# Side-chain replacements in a minibinder against a formyl transferase domain

Target, a formyl transferase N-terminal domain-containing protein from Bacteroidota: MKIQLITSSEDSWIIPYGKKLMDDLQSKGHDCSYLINDDKVEKGDVLVFLSYEKIFADLSLNKHNLVIHESDLPKGRGMSPLTWQVLEGINDIPVTLLEASEKVDAGKIYNQLWIHLEGHELIAEIKQKQGEATIELVTWFVDNYPASASGKEQSGEPTYYKRRNRQHSRLDVNKTILEQFNLLRVCDNQRYPAFFELGGHTYTIKIEKNN

Starting binder, 94 residues: GVWAELAATVTRPDGTEAPAMVYLVDPENEPLQIVVTVALEPDQPGKKQLFEIEIEDEDATDTEMVQAAIAYLEALGYELELDEGEQPPDARLN

A model of the two together, with the target as the first chain:
Amino acid sequence: MKIQLITSSEDSWIIPYGKKLMDDLQSKGHDCSYLINDDKVEKGDVLVFLSYEKIFADLSLNKHNLVIHESDLPKGRGMSPLTWQVLEGINDIPVTLLEASEKVDAGKIYNQLWIHLEGHELIAEIKQKQGEATIELVTWFVDNYPASASGKEQSGEPTYYKRRNRQHSRLDVNKTILEQFNLLRVCDNQRYPAFFELGGHTYTIKIEKNN
Amino acid sequence: GVWAELAATVTRPDGTEAPAMVYLVDPENEPLQIVVTVALEPDQPGKKQLFEIEIEDEDATDTEMVQAAIAYLEALGYELELDEGEQPPDARLN
């Protein structure tokens, strides 16, 4: 099959996983390429959006346009579904493979698998499980094509997660570390560090797991 | 990523109407965007005309972003109207 992977940003966390996926599909005899910060997509069989944070204009170029979304759709449409679920105290997180559609996160569902967290994982460990689940889902779709493309339409009432902004990483100085641990788990020490305000000053926190 | 999509209708400068969609987009390490997609002819399924509007104010409200998109398209000779019942997320009372 002709398969194109696409990521919108050169510095995306997903790139090592996208490269692994490309290598795996090439080793199985597929024509697979990876477009990074490049939207010059060609006509082909499968286009896979990997952390693609832009609107793509022409979904007719490929027979299937795959998206991975970390919620039990139609619940949890919108941005940062994995982050919101961790903040809600959820440790069993579904990862859904679906068709891209004009209505975001609303397309036909092809498959789902589950990430099982123990509650101690920081963002890098969570992203590792997310990347591995992504590879498994896409590999399954390709390996089982055309039967994998049957899918089913979403049914039921959708729910939506709100946009997170920088203020959502704010710690409350009057709460314990334990009460706010899930917020610390999803903060990114480099991109979106946790912070707090005290005495008219703003402080950033970096968290590391030593054990 | 995209935090909202709103169904809309675009009237082109030649007076023809087409279905459209308004997306509110927060790309990583880039300014906020509005993307308006306009359906093309039936013989080009899935292909859309795109208008991309950057919003430099990171604190712009969802309603302000939609108003900016309307003004942008009007300046180009288009008319953009949200479909009946469509509202920006900040205009929806929780």

The site was made of target loops, mainly E53–S60, G78–M79, E102–V104, Y160–R164 and R191. It offered hydrophobic side chains, charges of both signs and exposed backbone. All structures and binding effects here were computed, and none was measured.

Each step modified the working design, meaning the best binder up to that point. Replacements always refer to the binder, and target residues are labelled as such.

## Step 1: Y23N

Binder Y23, on strand 2, packed against target I55 and V104 and hydrogen-bonded to the backbone of target E102. With Y23N, the binder was predicted to bind far less tightly, and tyrosine stayed. No reliable pose emerged. Asparagine was probably too short and polar to cover the hydrophobic pair.

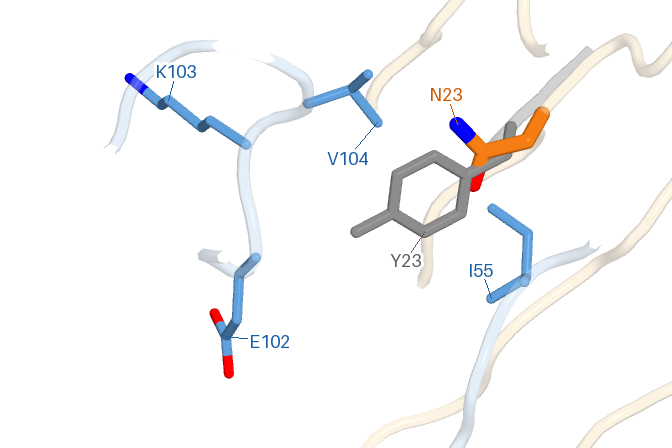
Y23N beside target I55, E102, K103 and V104, with the old side chain gray, the new one orange and target residues blue. These views use one predicted model apiece and draw its polar contacts as dashes; the text counts only contacts that most of the models share.

## Step 2: Y23L

Leucine went in for the same tyrosine. Applied to the working design, Y23L strongly disfavored predicted binding and was dropped. Again the pose was uncertain. Hydrophobicity alone seemed insufficient, since leucine lacks both the ring's reach and its hydroxyl.

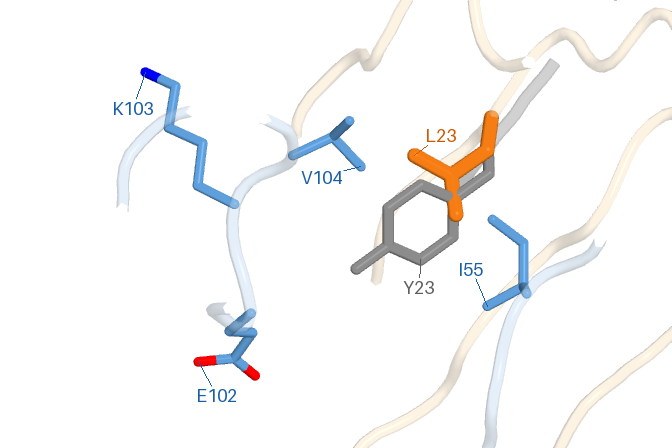
Y23L with target I55, E102, K103 and V104.

## Step 3: E5I

Binder E5, on strand 1, lay against target K103 and V104. After E5I, the binder showed a loss in predicted affinity, so glutamate remained. There was no dependable pose to inspect, but a branched, nonpolar side chain may have fitted this loop poorly.

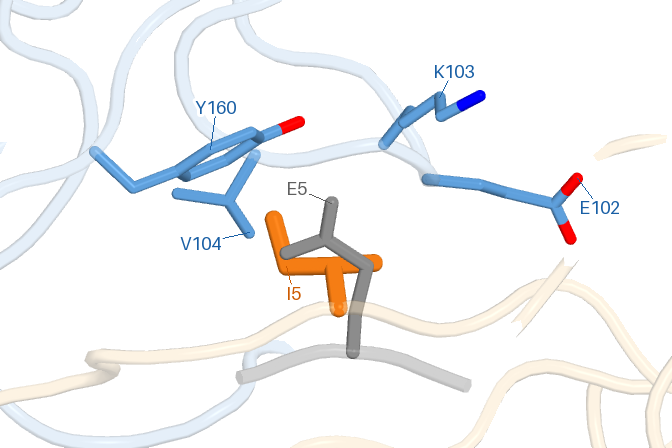
E5I near target E102, K103, V104 and Y160.

## Step 4: K48R

Binder K48, on strand 4, formed a salt bridge with target E102. The K48R change increased predicted affinity and entered the working design.

Arginine packed against target E102 and hydrogen-bonded to the backbone of target F56, while its own backbone bonded to that of target A57. Binder L50 also gained contact with target I55. The guanidinium group, a versatile hydrogen-bond donor, probably anchored the strand better than the salt bridge had.

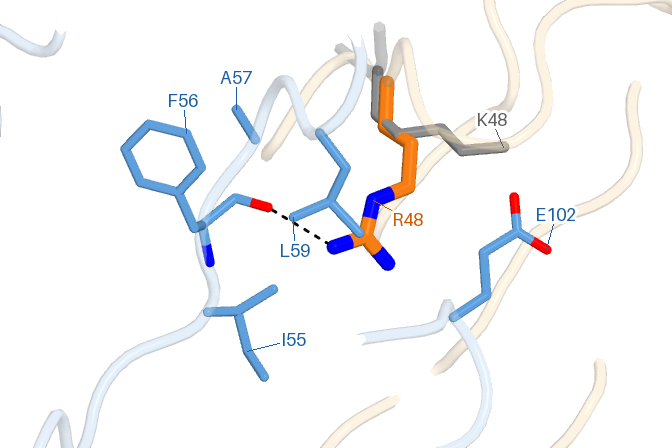
K48R among target I55, F56, A57, L59 and E102.

## Step 5: E5M and D26E

Binder E5 now hydrogen-bonded to the backbone of target V104, besides its packing. Binder D26, on strand 2, touched target M79 and formed a salt bridge with target R163. With both replacements, the binder was predicted to bind less tightly, and neither was kept.

M5 retained the packing without the hydrogen bond, while E26 retained the salt bridge but left target M79. Either loss could have been responsible.

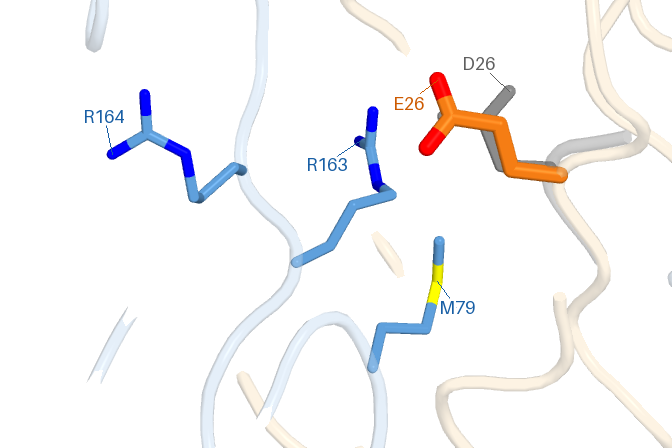
D26E with target M79, R163 and R164.

## Step 6: T9K

Binder T9, on strand 1, had no persistent contact with the target. T9K was binding-neutral in the prediction and was not adopted. Lysine found no partner either, which likely explained the tie.

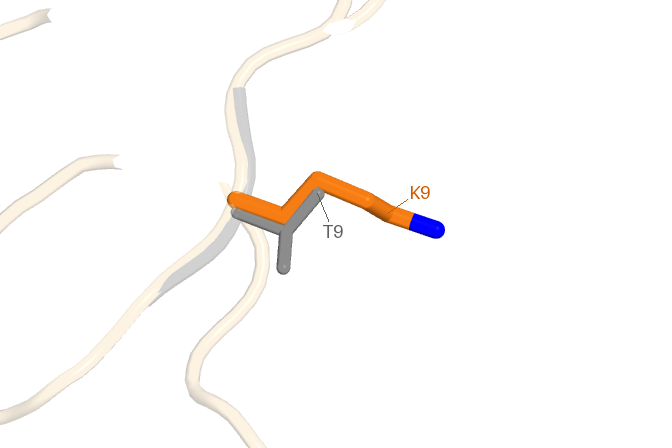
T9K, with no target residue close enough to draw.

## Step 7: G46A

Binder G46, in a loop, made a backbone-to-backbone hydrogen bond with target L59. After G46A, predicted affinity was level with the working design, which kept glycine. Alanine preserved the bond and added packing on target L59 and S60, so a methyl group apparently fitted but contributed little.

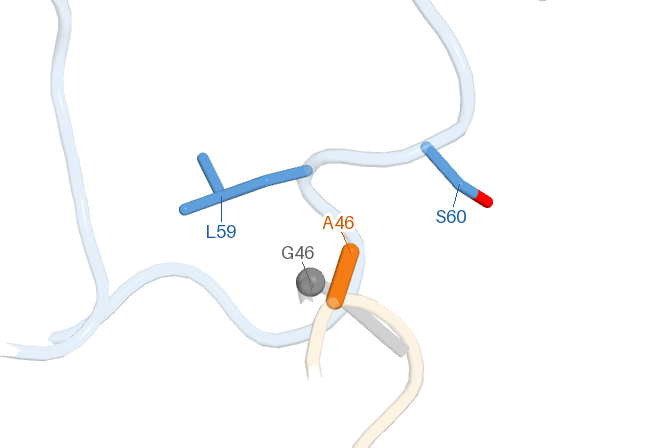
G46A beside target L59 and S60.

## Step 8: E58Q

Binder E58, in a loop, only grazed target R163 and R166. E58Q left predicted affinity essentially unaltered and was set aside. Glutamine made no lasting contact, suggesting that the charge had mattered little.

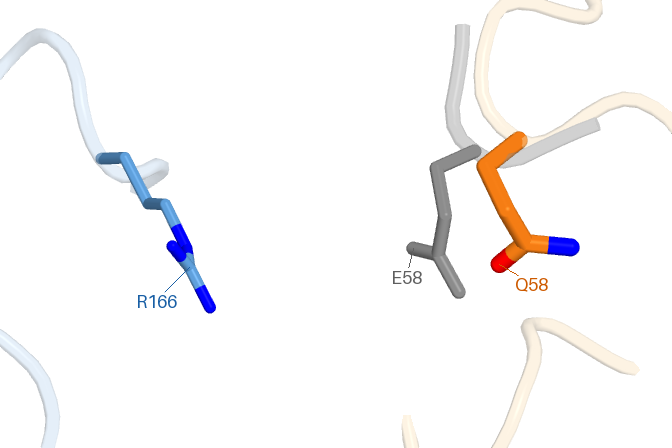
E58Q near target R166.

## Step 9: R48Y

Binder R48 bonded to the backbone of target F56 and A57 and lay against target E102. With R48Y, the modelled binder held the target less tightly, so arginine stayed.

Tyrosine kept the backbone bond to target A57 and packed on target A57 and E102. However, the bond to target F56 disappeared, as did binder L50's contact with target I55. Aromatic packing seemed a poor substitute for arginine's hydrogen bonding.

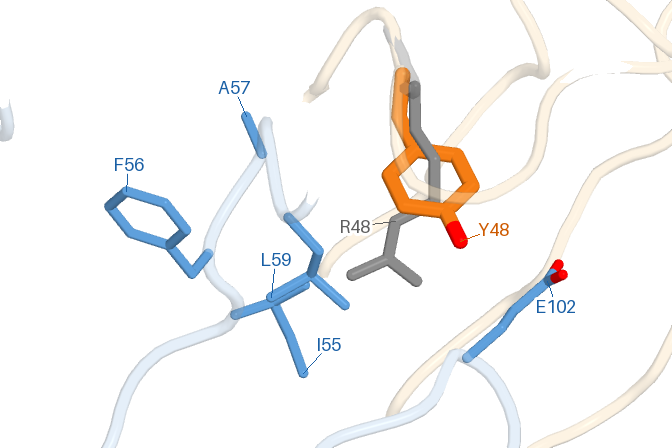
R48Y among target I55, F56, A57, L59 and E102.

## Step 10: M21W and V35T

Binder M21, on strand 2, just brushed target E102 and K103, while binder V35, on strand 3, packed on target I55. Together, the replacements favored predicted binding, and both joined the working design.

W21 rested on target E102, T35 kept the contact with target I55, and binder R48 gained a hydrogen bond to the backbone of target A57. The broad indole ring may have filled space that methionine left open, but neither replacement was tested alone, so credit belonged to the pair.

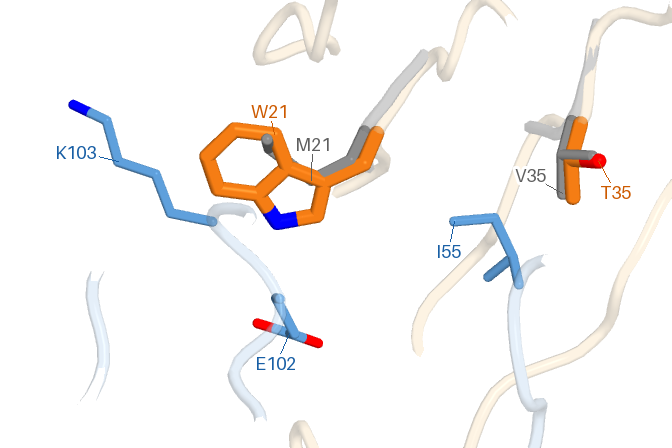
M21W and V35T with target I55, E102 and K103.

## Step 11: E5S

In this working design, binder E5 packed on target K103 and V104 without a steady hydrogen bond. After E5S, the binder showed a gain in predicted affinity, and serine was carried forward.

Serine kept the packing and hydrogen-bonded to the backbone of target V104. Elsewhere, the backbone of binder E58 gained a bond to target R163. A short hydroxyl side chain probably met the target backbone more consistently than flexible glutamate had.

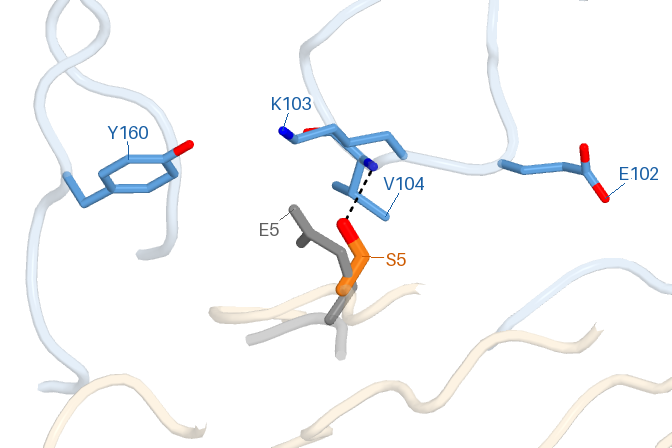
E5S near target E102, K103, V104 and Y160.

## Step 12: T35F

Binder T35 sat against target I55. T35F made no appreciable difference to predicted affinity, and threonine remained. Phenylalanine reached target K54 as well as I55, so the position seemed to accept bulk without rewarding it.

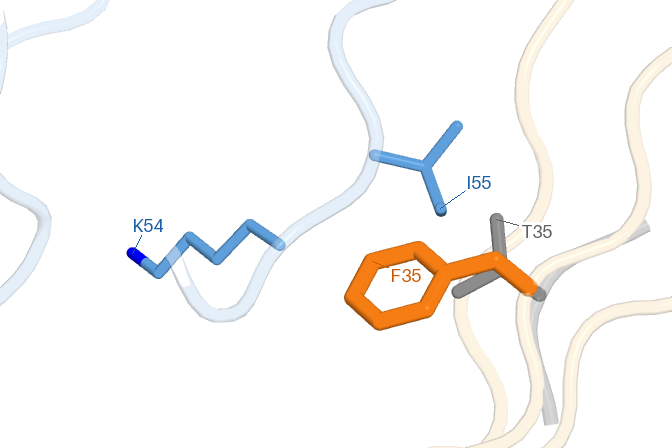
T35F beside target K54 and I55.

## Step 13: E28Q and L32V

Binder E28, in a loop, formed a salt bridge with target R191 and a backbone hydrogen bond to target E53, whose like charge lay close. Binder L32, in the same loop, packed on target R163. With both replacements, the binder was predicted to bind about as tightly, and neither was retained.

Q28 packed on target E53 and hydrogen-bonded to target Y192, while V32 hardly reached target R163. Relief from repulsion may have offset the lost salt bridge.

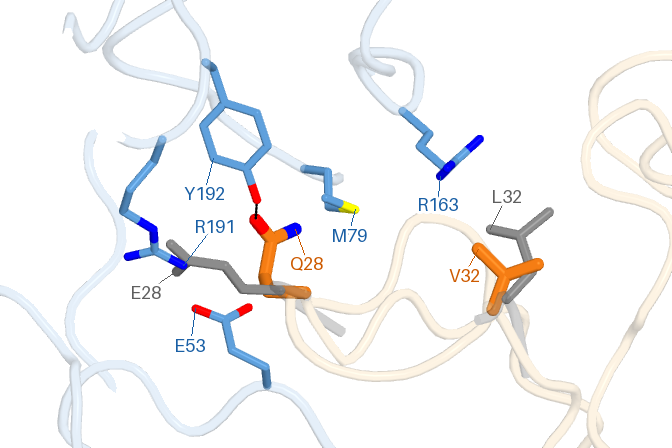
E28Q and L32V with target E53, M79, R163, R191 and Y192.

## Step 14: E28Q and E58G

Binder E28 again started between target E53 and R191, and the backbone of binder E58 bonded to target R163. This pair was computed to be binding-neutral and was not adopted. Q28 made the same contacts as in step 13, and G58 only skimmed target R163. Neither glutamate appeared essential.

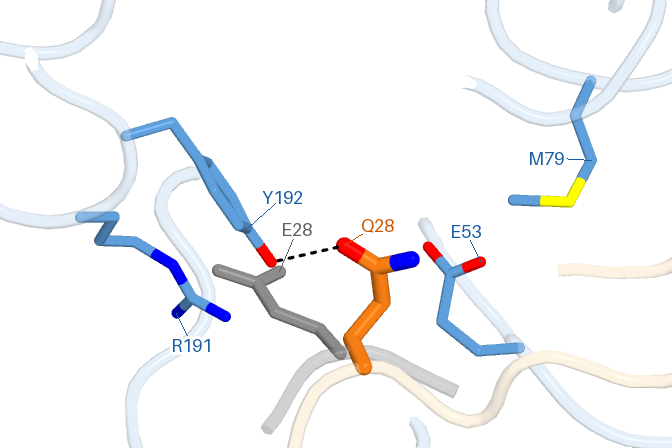
E28Q with target E53, M79, R191 and Y192.

## Step 15: S5I

Binder S5 packed on target K103 and V104 and bonded to the latter's backbone. After S5I, the binder showed a large loss in predicted affinity, so serine stayed.

Isoleucine kept the packing but not the hydrogen bond. The backbone bonds from binder R48 to target A57 and from binder E58 to target R163 also vanished. Consistent with step 3, a bulky nonpolar group here may have unsettled the wider interface.

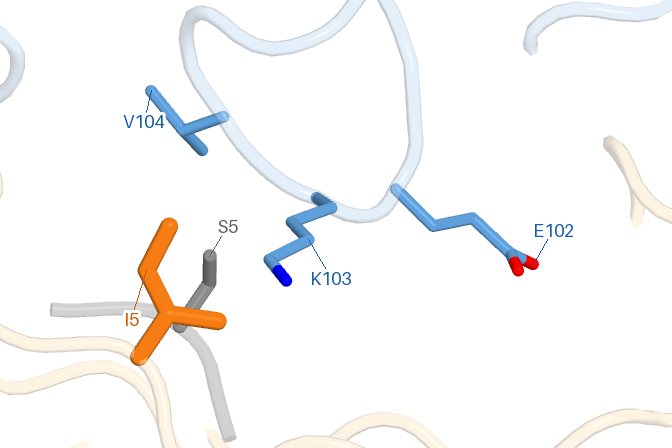
S5I beside target E102, K103 and V104.

## Step 16: K47Y

Binder K47, in the loop before strand 4, lay against target D58. K47Y decreased predicted affinity and was discarded.

Tyrosine still touched target D58, but neighboring binder R48 exchanged its side-chain bonds to the backbone of target F56 and A57 for a salt bridge with target E102. That rearrangement, or the loss of a positive charge near the aspartate, could explain the result.

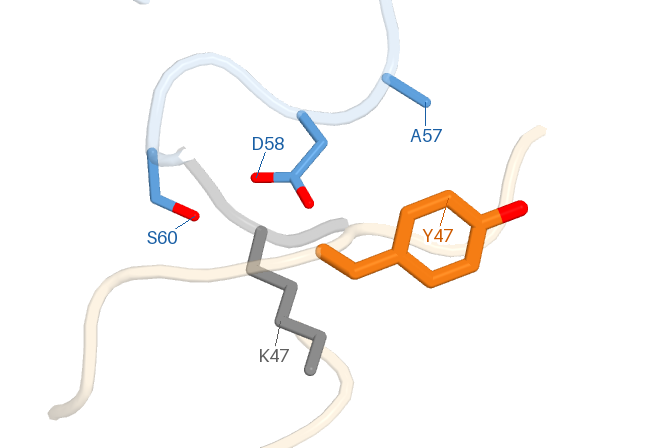
K47Y with target A57, D58 and S60.

## Step 17: L32D

Binder L32 rested on target R163. With L32D, the binder was expected to bind about as tightly, and leucine remained. Aspartate made no stable contact despite its complementary charge. Other gains and losses may have cancelled: binder V25, for example, picked up target I55 as binder T35 let go.

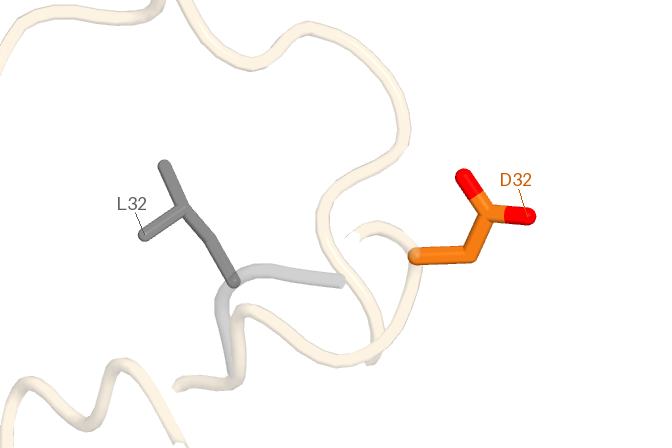
L32D, with the old binder laid onto the new pose and no target residue close enough to draw.

## Step 18: P45S

Binder P45, in a loop, had no sustained target contact. P45S was neutral for predicted binding and was not kept. Serine only grazed target D58 and S60, and contacts shifted elsewhere with no evident net benefit.

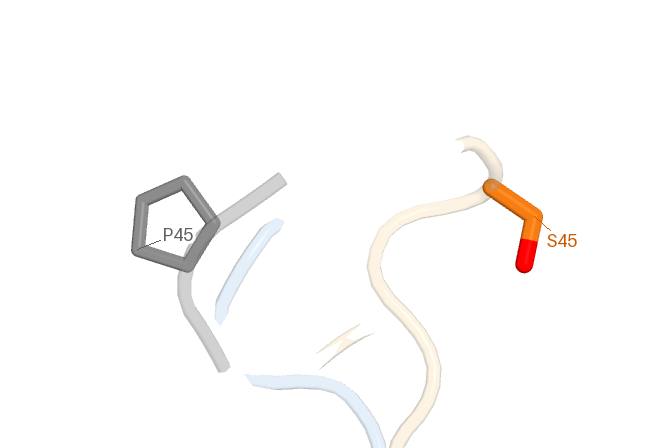
P45S, with the old binder laid onto the new pose and no target residue near enough to show.

## The resulting design

The best design was the one from step 11, carrying E5S, M21W, V35T and K48R. Its interface was modelled with confidence, and its predicted binding was far better than the starting binder's.

Final binder: GVWASLAATVTRPDGTEAPAWVYLVDPENEPLQITVTVALEPDQPGKRQLFEIEIEDEDATDTEMVQAAIAYLEALGYELELDEGEQPPDARLN

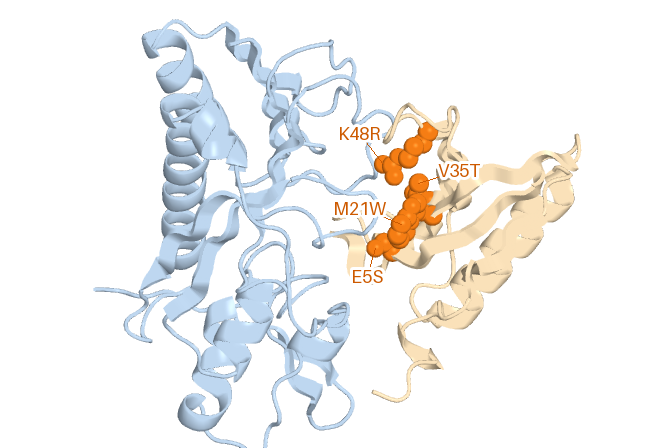
The whole final complex, with the target pale blue, the binder pale orange and side chains that differ from the start as orange spheres.

## What this target wants from a binder

The predictions favored hydrophobic cover for target I55 and V104, combined with hydrogen bonds to exposed loop backbone. Binder Y23 supplied both, with V2 and L50 adding packing. Small, polar serine suited binder position 5, arginine suited 48, and lysine was preferred to tyrosine at 47. W21 and T35 were favored as a pair. Binder W3 and D26 covered target M79 and R163, although W3 was never varied and D26 never alone.

The predictions argued against asparagine or leucine at binder position 23, isoleucine at 5, and tyrosine at 47 or 48. Positions 9, 28, 32, 45, 46 and 58 tolerated the replacements tried, as did 35 with phenylalanine. Extra packing alone brought little, whereas setbacks often coincided with lost hydrogen bonds to the target backbone.